The target is an EF-hand domain-containing protein from Schistosoma.

Target sequence: MSNKEALIRLFHKLDESGDGIISCDELYSGLSKAGVSSTVIKKIMDRLDLNGDGKVTFSEYEIAIGINNN

Starting nanobody (VHH), numbered sequentially along the chain: QVQLVESGGGLVQAGGSLRLSCAASGSILSDYNLGWYRQAPGKERELVAAINPVGSTNYADSVKGRFTISRDNAKNTVYLQMNSLKPEDTAVYYCNFVHPLLRFLGLAEDAYWGKGTPVTVSS

Modelled complex:
Amino acid sequence: MSNKEALIRLFHKLDESGDGIISCDELYSGLSKAGVSSTVIKKIMDRLDLNGDGKVTFSEYEIAIGINNN
Amino acid sequence: QVQLVESGGGLVQAGGSLRLSCAASGSILSDYNLGWYRQAPGKERELVAAINPVGSTNYADSVKGRFTISRDNAKNTVYLQMNSLKPEDTAVYYCNFVHPLLRFLGLAEDAYWGKGTPVTVSS
């Protein structure tokens, strides 16, 4: 399994509603369960939410983690 | 709150072996990248070995074939088996637990770090 495939799986794991969008609540819930502190979750959200609307689309996720630059 | 505790370091003669352990307190899920770093006096901290959530490993060239990283999810523990030790391996060894998003987003410095376990290899 490539690093790209693992990160794509992570997106779908965080997107509990399955609508192709990770909400702020979904991000906090999923990362808190993984032991990430709330301060670090905010940093992650700030880097993933490229247009600042409090949501992370799959397109924003791909851009933010550099999947196409591997 | 997660704390990482290393053990297994010490003094060993060249050619010897040591096994380092790093146990996490609290709940850490299997999704983390786990790693061992080392820092010798007067040098920068360097990656020694890493293992990702799917079991792929990565080693520094200087330790390939001599060191093996492994994980025991039931014990929330990562190990570093160090064989054929050389004086050049003398350093403080740190374990590191990083959520994969931190690594790809340039936030690896916000990961969990152990306090370090010293290893001295005498000739």

All structures and outcomes here are computational predictions, and none has been tested by experiment.

The Leu107Asp mutant is a poorer predicted binder than the starting design. In the binder's CDR3, Leu107 lies against Lys43, Ile44 and Arg47 on a target helix, whereas the aspartate mutant has no reliable modelled placement on the target. An acid might seem a good match for a lysine and an arginine, but both have long hydrocarbon stems, which form a greasy patch with Ile44. Leucine probably suits that patch better than a short, charged side chain that is costly to strip of water. Leu107 stays.

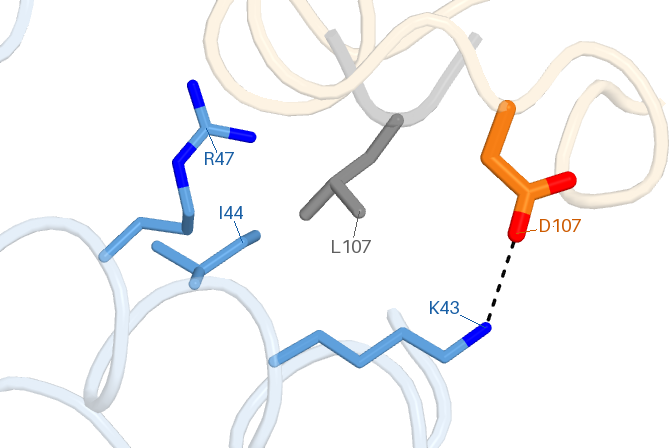
Leu107Asp beside target Lys43, Ile44 and Arg47, with the old side chain in gray, the new one in orange and the target's residues in blue. Throughout, dashed lines are the polar contacts of just the one model drawn; the text counts only contacts that most of the models share.

Asn52Tyr gives a better predicted binder than the starting design. The original asparagine, in CDR2, only grazes target Asn3, and the tyrosine makes no consistent contact with the target. The contacts therefore do not explain the gain, though an indirect effect on the loop's shape is possible. This mutant becomes the best design so far, and Tyr52 is carried forward.

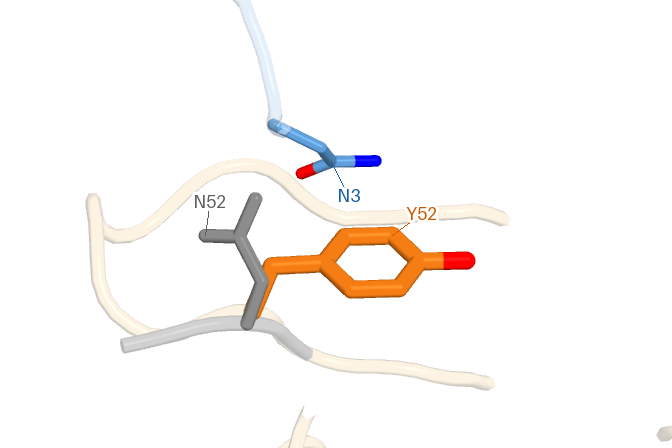
Asn52Tyr, shown with target Asn3.

With Leu105Phe, the nanobody is a much poorer predicted binder than the best design so far. Leu105 of CDR3 nestles among target Ile44, Arg47, Leu48, Ala64 and Ile65, and its backbone forms a hydrogen bond with Arg47. With phenylalanine, the complex can no longer be modelled with confidence. Both side chains are hydrophobic, so the likely problem is shape: a larger, rigid ring may not fit a hollow between helices that accommodates a branched leucine. The mutation is dropped.

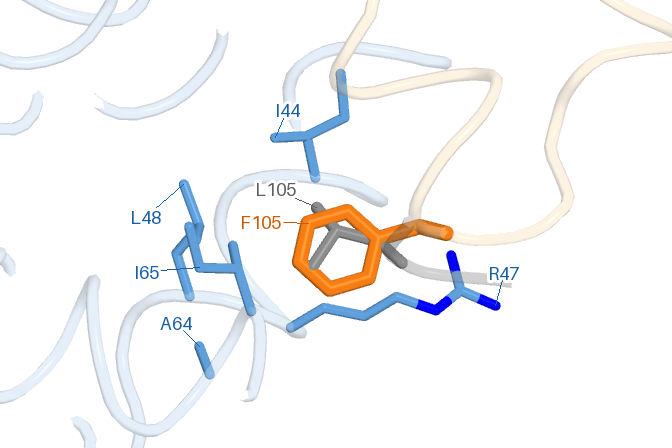
Leu105Phe among target Ile44, Arg47, Leu48, Ala64 and Ile65.

Pro100Met makes a better predicted binder. Proline at this CDR3 position contacts only target Leu7, while methionine reaches Ala6, Leu7 and Leu10 along the target's first helix. Elsewhere, binder Val2 comes to rest against target Gly35. A long, flexible, nonpolar side chain can follow the hydrophobic face of a helix in a way that the compact proline ring cannot, which plausibly accounts for the gain. Met100 joins Tyr52 in the best design so far.

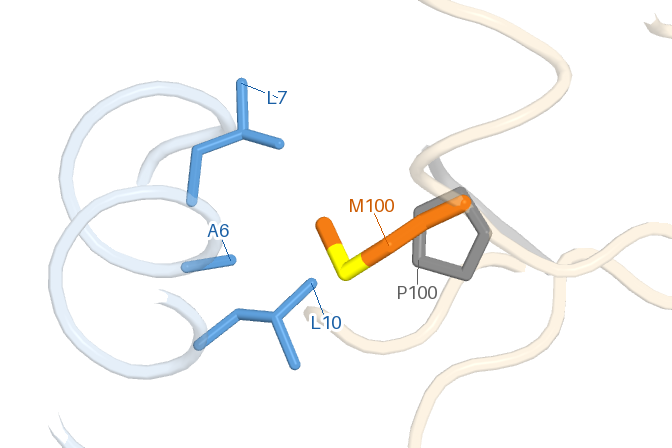
Pro100Met next to target Ala6, Leu7 and Leu10.

The Leu29Ser mutant, altered in CDR1, is a better predicted binder than the best design so far. Leu29 touched target Ala34 in the starting design, but by this stage it has no lasting contact. Ser29 sits against Ala34 and forms a backbone-to-backbone hydrogen bond with it, and binder Tyr32 gains a hydrogen bond to the backbone of target Gly35. Since the new bond at position 29 uses main-chain atoms, serine's advantage may lie in its small size, which could let CDR1 settle closer to the end of this target helix. Ser29 is kept.

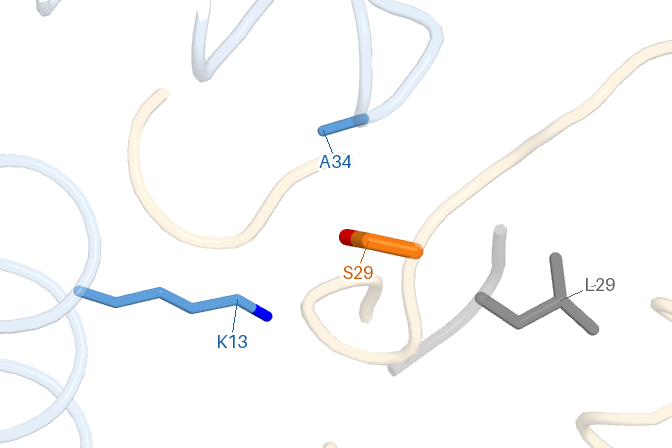
Leu29Ser with target Lys13 and Ala34, the old binder laid onto the new pose.

Phe104Val is about as good a predicted binder as the best design so far. In CDR3, Phe104 contacts target Asn3, Leu7, Ile65 and Asn70. The smaller valine keeps the hydrophobic partners, Leu7 and Ile65, and gives up the asparagines. This suggests that the ring's contact with those polar residues adds little and that the position does not need an aromatic side chain. With nothing gained, phenylalanine remains.

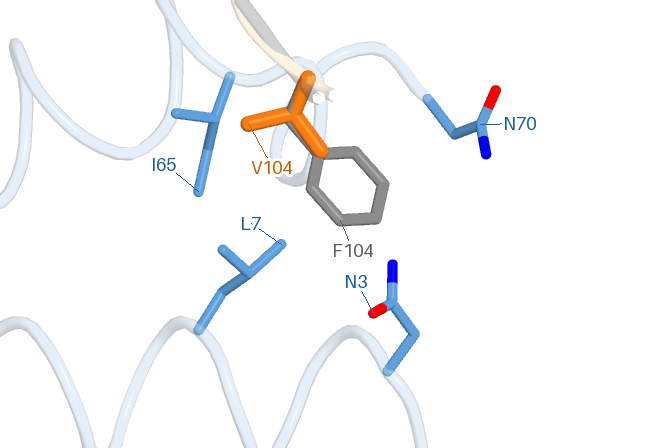
Phe104Val with target Asn3, Leu7, Ile65 and Asn70.

Ser27Gly yields neither a better nor a poorer predicted binder. Ser27 lies in CDR1 at the rim of the interface, just brushing target Lys33, Ala34 and Gly35, and glycine does the same. The serine side chain appears to contribute little, and the extra backbone freedom of glycine brings no evident benefit. The mutation is not taken up.

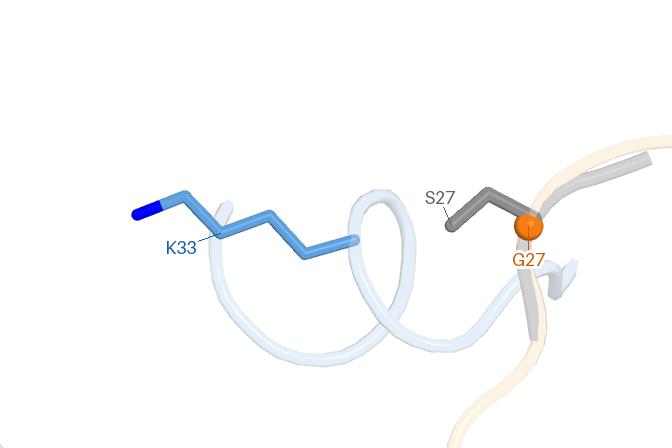
Ser27Gly near target Lys33.

The Ser27Asn mutant is a comparable predicted binder to the best design so far. Asparagine is longer than serine and offers an amide for hydrogen bonding, yet it makes the same glancing contact with target Lys33, Ala34 and Gly35. With serine, glycine and asparagine faring alike, this position seems tolerant, at least of small or polar residues. Ser27 is retained.

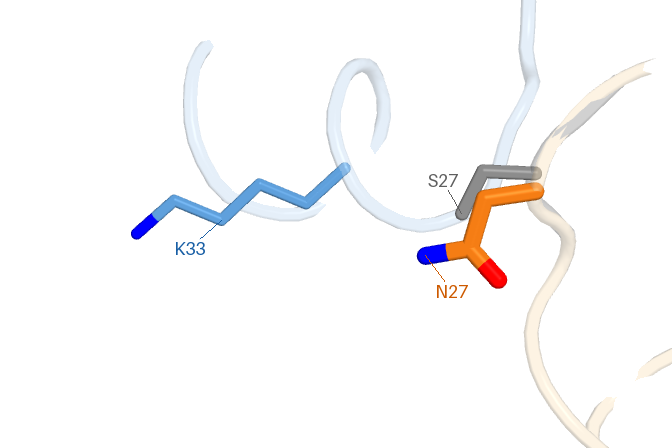
Ser27Asn near target Lys33.

Tyr112Thr produces a poorer predicted binder. At the end of CDR3, Tyr112 forms a hydrogen bond to the backbone of target Gly35, while threonine has no persistent contact with the target. The loss extends to CDR1: binder Ser29 gives up both its packing and its backbone bond with Ala34, and Tyr32 loses its bond to Gly35. Threonine also carries a hydroxyl, but is probably too short to reach the target loop. The tyrosine may help hold that loop where CDR1 can engage it, and it stays.

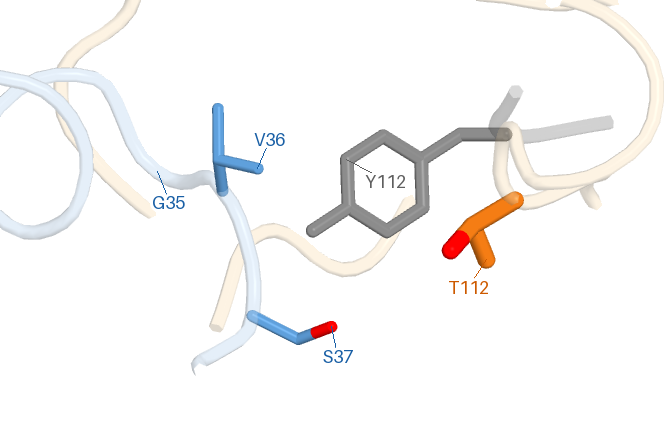
Tyr112Thr beside target Gly35, Val36 and Ser37.

Leu107Phe is a poorer predicted binder than the best design so far. Phenylalanine meets the same target residues as leucine, namely Lys43, Ile44 and Arg47, but nearby binder Asp110 no longer lies snugly against Lys43. The bulkier ring may crowd this stretch of helix and disturb its neighbour's fit. Taken with the aspartate mutant, this suggests that the position is sensitive to size and shape as well as polarity. Leucine is kept.

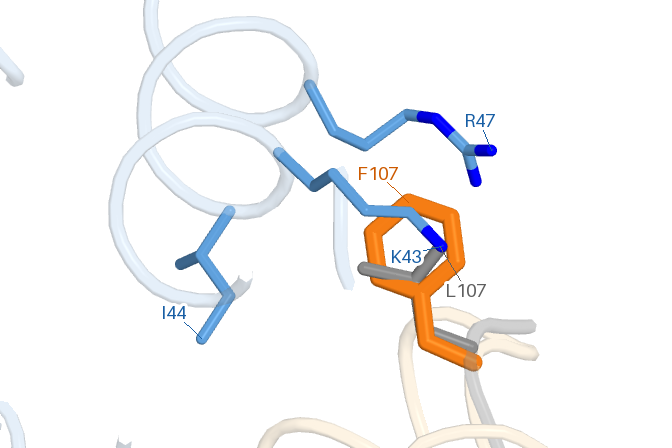
Leu107Phe against target Lys43, Ile44 and Arg47.

The Val98Ala mutant comes out as a better predicted binder. Neither valine nor alanine at this position, near the base of CDR3, makes steady contact with the target, but the interface shifts around them. Binder Tyr32 gains a hydrogen bond to the backbone of target Val36, and binder Arg103 gains one to target Asn3. Meanwhile, binder Leu101 loses contact with target Leu31 and Ile44, and binder Leu102 with target Val40. The smaller side chain may let the loops sit differently, although the contacts alone do not show why this trade is favorable. Ala98 is carried forward.

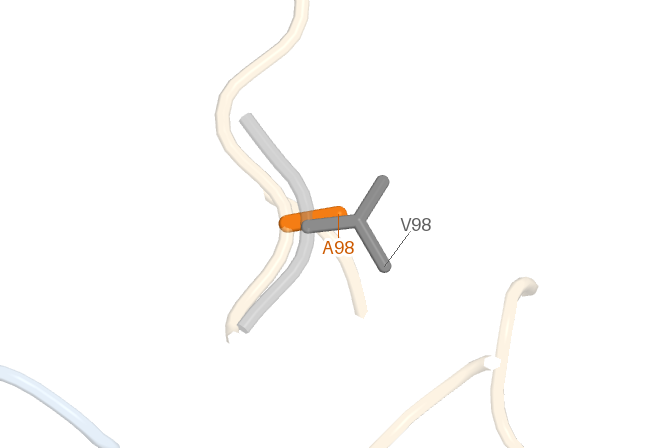
Val98Ala, with no target residue close enough to be drawn.

Phe104Arg gives a better predicted binder than the best design so far. At this stage Phe104 touches target Asn3, Leu7 and Ile65. Arginine preserves the contact with Leu7 and Ile65 and adds hydrogen bonds to the backbone of Ile65, Gly66 and Asn69, while neighbouring binder Arg103 loses its bond to Asn3. Arginine's hydrocarbon stem can serve the nonpolar role that valine also filled, and its guanidinium group is well suited to the carbonyls exposed where the target's last helix ends. Those added bonds probably explain why arginine helps where valine made no difference. Arg104 enters the best design so far.

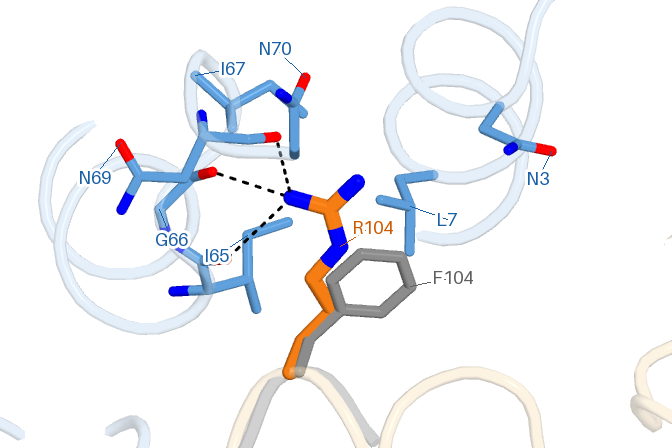
Phe104Arg with target Asn3, Leu7, Ile65, Gly66 and Asn69.

Gly106Ala results in a much poorer predicted binder. Gly106 has only a slight contact with target Arg47, yet the alanine mutant finds no dependable position on the target. So small a contact does not explain so large a loss. The glycine sits between binder Leu105 and Leu107, and it may permit a tight backbone turn that presents both leucines to the target, a turn that even a methyl group could strain. Gly106 remains.

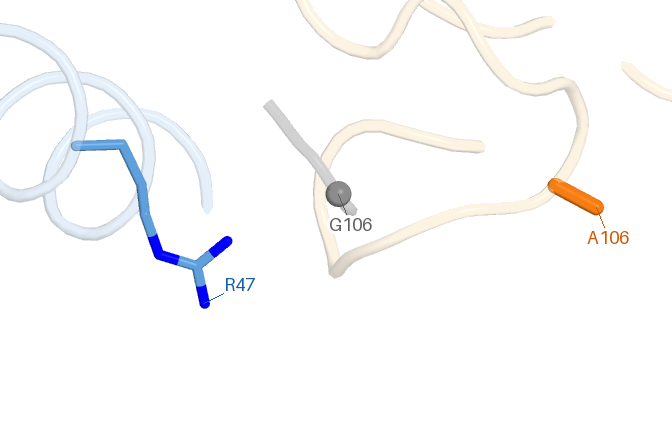
Gly106Ala near target Arg47, the mutant laid onto the earlier design's pose.

The Ser56Arg mutant is a far poorer predicted binder than the best design so far. Ser56 in CDR2 only skims target Asn3, and with arginine in its place the predicted arrangement of the two proteins becomes uncertain. The original contact offers little explanation. A long, positively charged side chain may be hard to accommodate beside the target's N-terminus, or it may disturb the nanobody's own loops. The mutation is discarded.

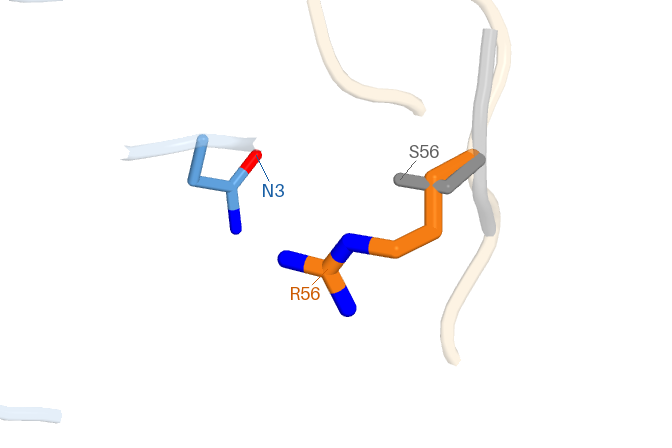
Ser56Arg near target Asn3, the mutant laid onto the earlier design's pose.

Leu102Phe makes a much poorer predicted binder. Leu102 of CDR3 rests against target Ile44, whereas the phenylalanine mutant cannot be placed on the target with any certainty. As at positions 105 and 107, exchanging leucine for a ring keeps the hydrophobic character but is unfavorable. The likely reason is that the space beside Ile44 is too tight for a broad, flat side chain. Leu102 is retained.

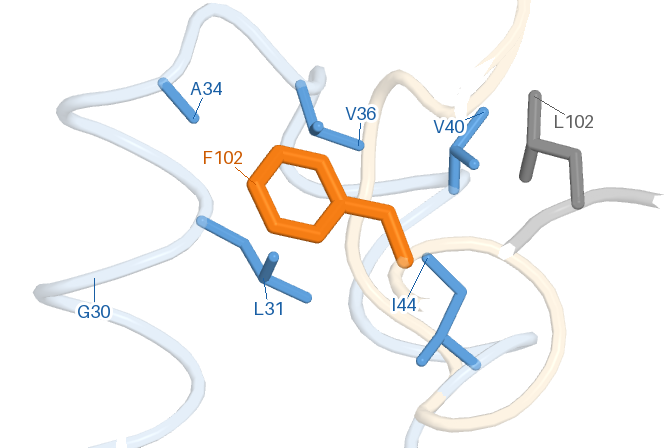
Leu102Phe with target Leu31, Ala34, Val36, Val40 and Ile44, the mutant laid onto the earlier design's pose.

With Leu101Asn, the design is a far poorer predicted binder. Leu101, also in CDR3, lies against target Leu10 and Tyr61, and the asparagine mutant gives no trustworthy model of the complex. Asparagine is close to leucine in size, so polarity is the more likely cause. Its amide would give up hydrogen bonds with water to enter largely nonpolar surroundings that offer little in return. Leucine stays.

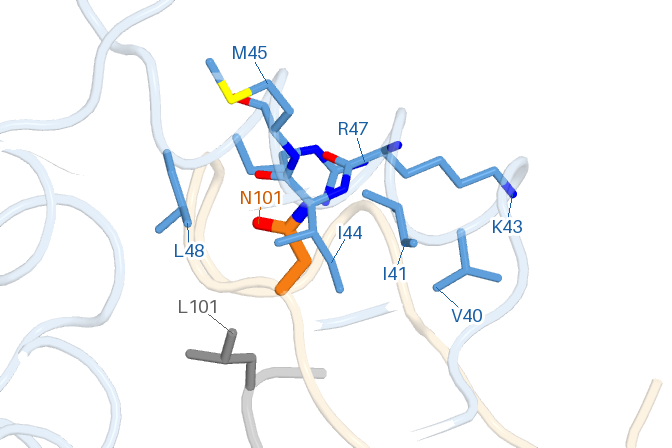
Leu101Asn with target Val40, Lys43, Ile44, Arg47 and Leu48, the mutant laid onto the earlier design's pose.

Met100Pro, which restores the starting residue, is a poorer predicted binder than the best design so far. Methionine spans target Ala6, Leu7 and Leu10, while proline makes only a faint contact with Leu7. Binder Asp31 also loses its salt bridge with target Lys13, and binder Arg104 loses its hydrogen bond to the backbone of Asn69. Methionine thus still matters after the intervening mutations, perhaps because its hold on the first helix steadies contacts on either side. Met100 is kept.

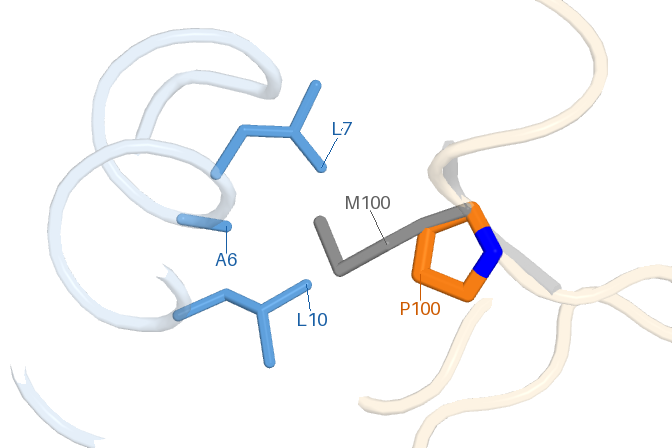
Met100Pro next to target Ala6, Leu7 and Leu10.

The Leu107Trp mutant is a much poorer predicted binder. Leucine's contact with target Lys43, Ile44 and Arg47 gives way to a complex with no well-defined pose. Tryptophan is larger still than phenylalanine and fares worse, which fits the idea of limited room along this helix. Since the small, charged aspartate is also unfavorable, a medium-sized aliphatic side chain seems the best match. Leu107 remains.

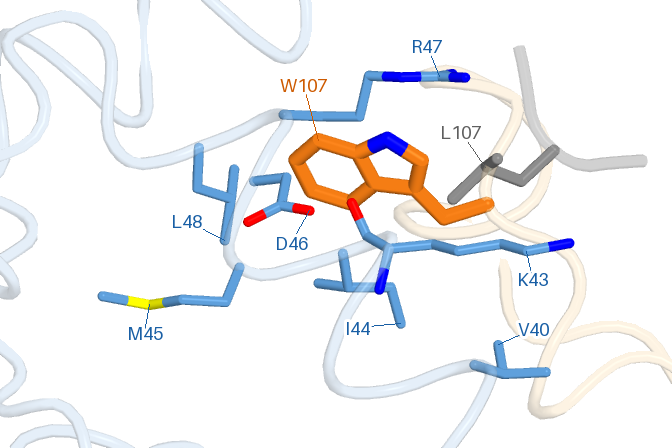
Leu107Trp with target Lys43, Ile44, Arg47 and their neighbours, the mutant laid onto the earlier design's pose.

The best design overall is Leu29Ser/Asn52Tyr/Val98Ala/Pro100Met/Phe104Arg. It is a far better predicted binder than the starting nanobody, and its interface is modelled with confidence.

Final sequence: QVQLVESGGGLVQAGGSLRLSCAASGSISSDYNLGWYRQAPGKERELVAAIYPVGSTNYADSVKGRFTISRDNAKNTVYLQMNSLKPEDTAVYYCNFAHMLLRRLGLAEDAYWGKGTPVTVSS

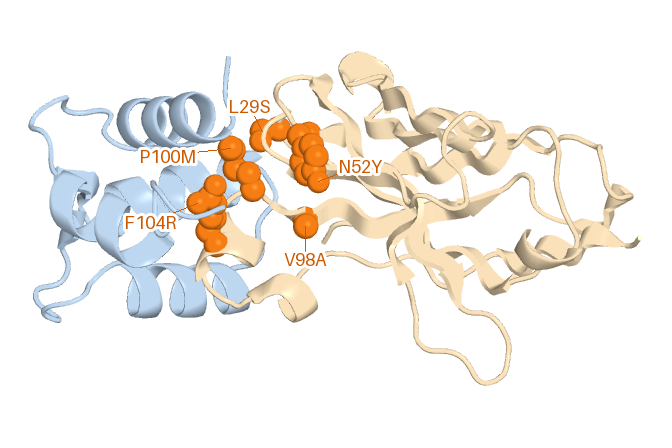
The whole final complex, with the target in pale blue, the binder in pale orange and the side chains that differ from the start as orange spheres.

Against this target, the predictions favor a CDR3 that fits nonpolar, non-aromatic side chains between the helices. Binder Leu101 meets target Leu10 and Tyr61, Leu102 meets Ile44, Leu105 sits among Ile44, Arg47, Leu48, Ala64 and Ile65, and Leu107 covers Lys43, Ile44 and Arg47. A long, flexible methionine at position 100 extends this surface over target Ala6, Leu7 and Leu10.

Around that core, the predictions favor hydrogen bonds to exposed target backbone. Binder Arg104 engages the end of the last helix, while a small Ser29 and the long-reaching Tyr32 and Tyr112 hold the stretch from target Ala34 to Val36. Salt bridges from binder Asp31 to target Lys13 and from binder Asp110 to target Lys43 flank the site, though neither aspartate is mutated to test its worth. Tyr52 and Ala98 are favored without steady target contacts of their own, and position 27 accepts serine, glycine or asparagine.

The predictions disfavor aromatic rings at binder positions 102, 105 and 107, a polar or charged replacement such as Asn101 or Asp107, proline at 100 and a short threonine at 112. They also favor leaving Gly106 and Ser56 in place, since a residue that scarcely contacts the target can still be costly to enlarge.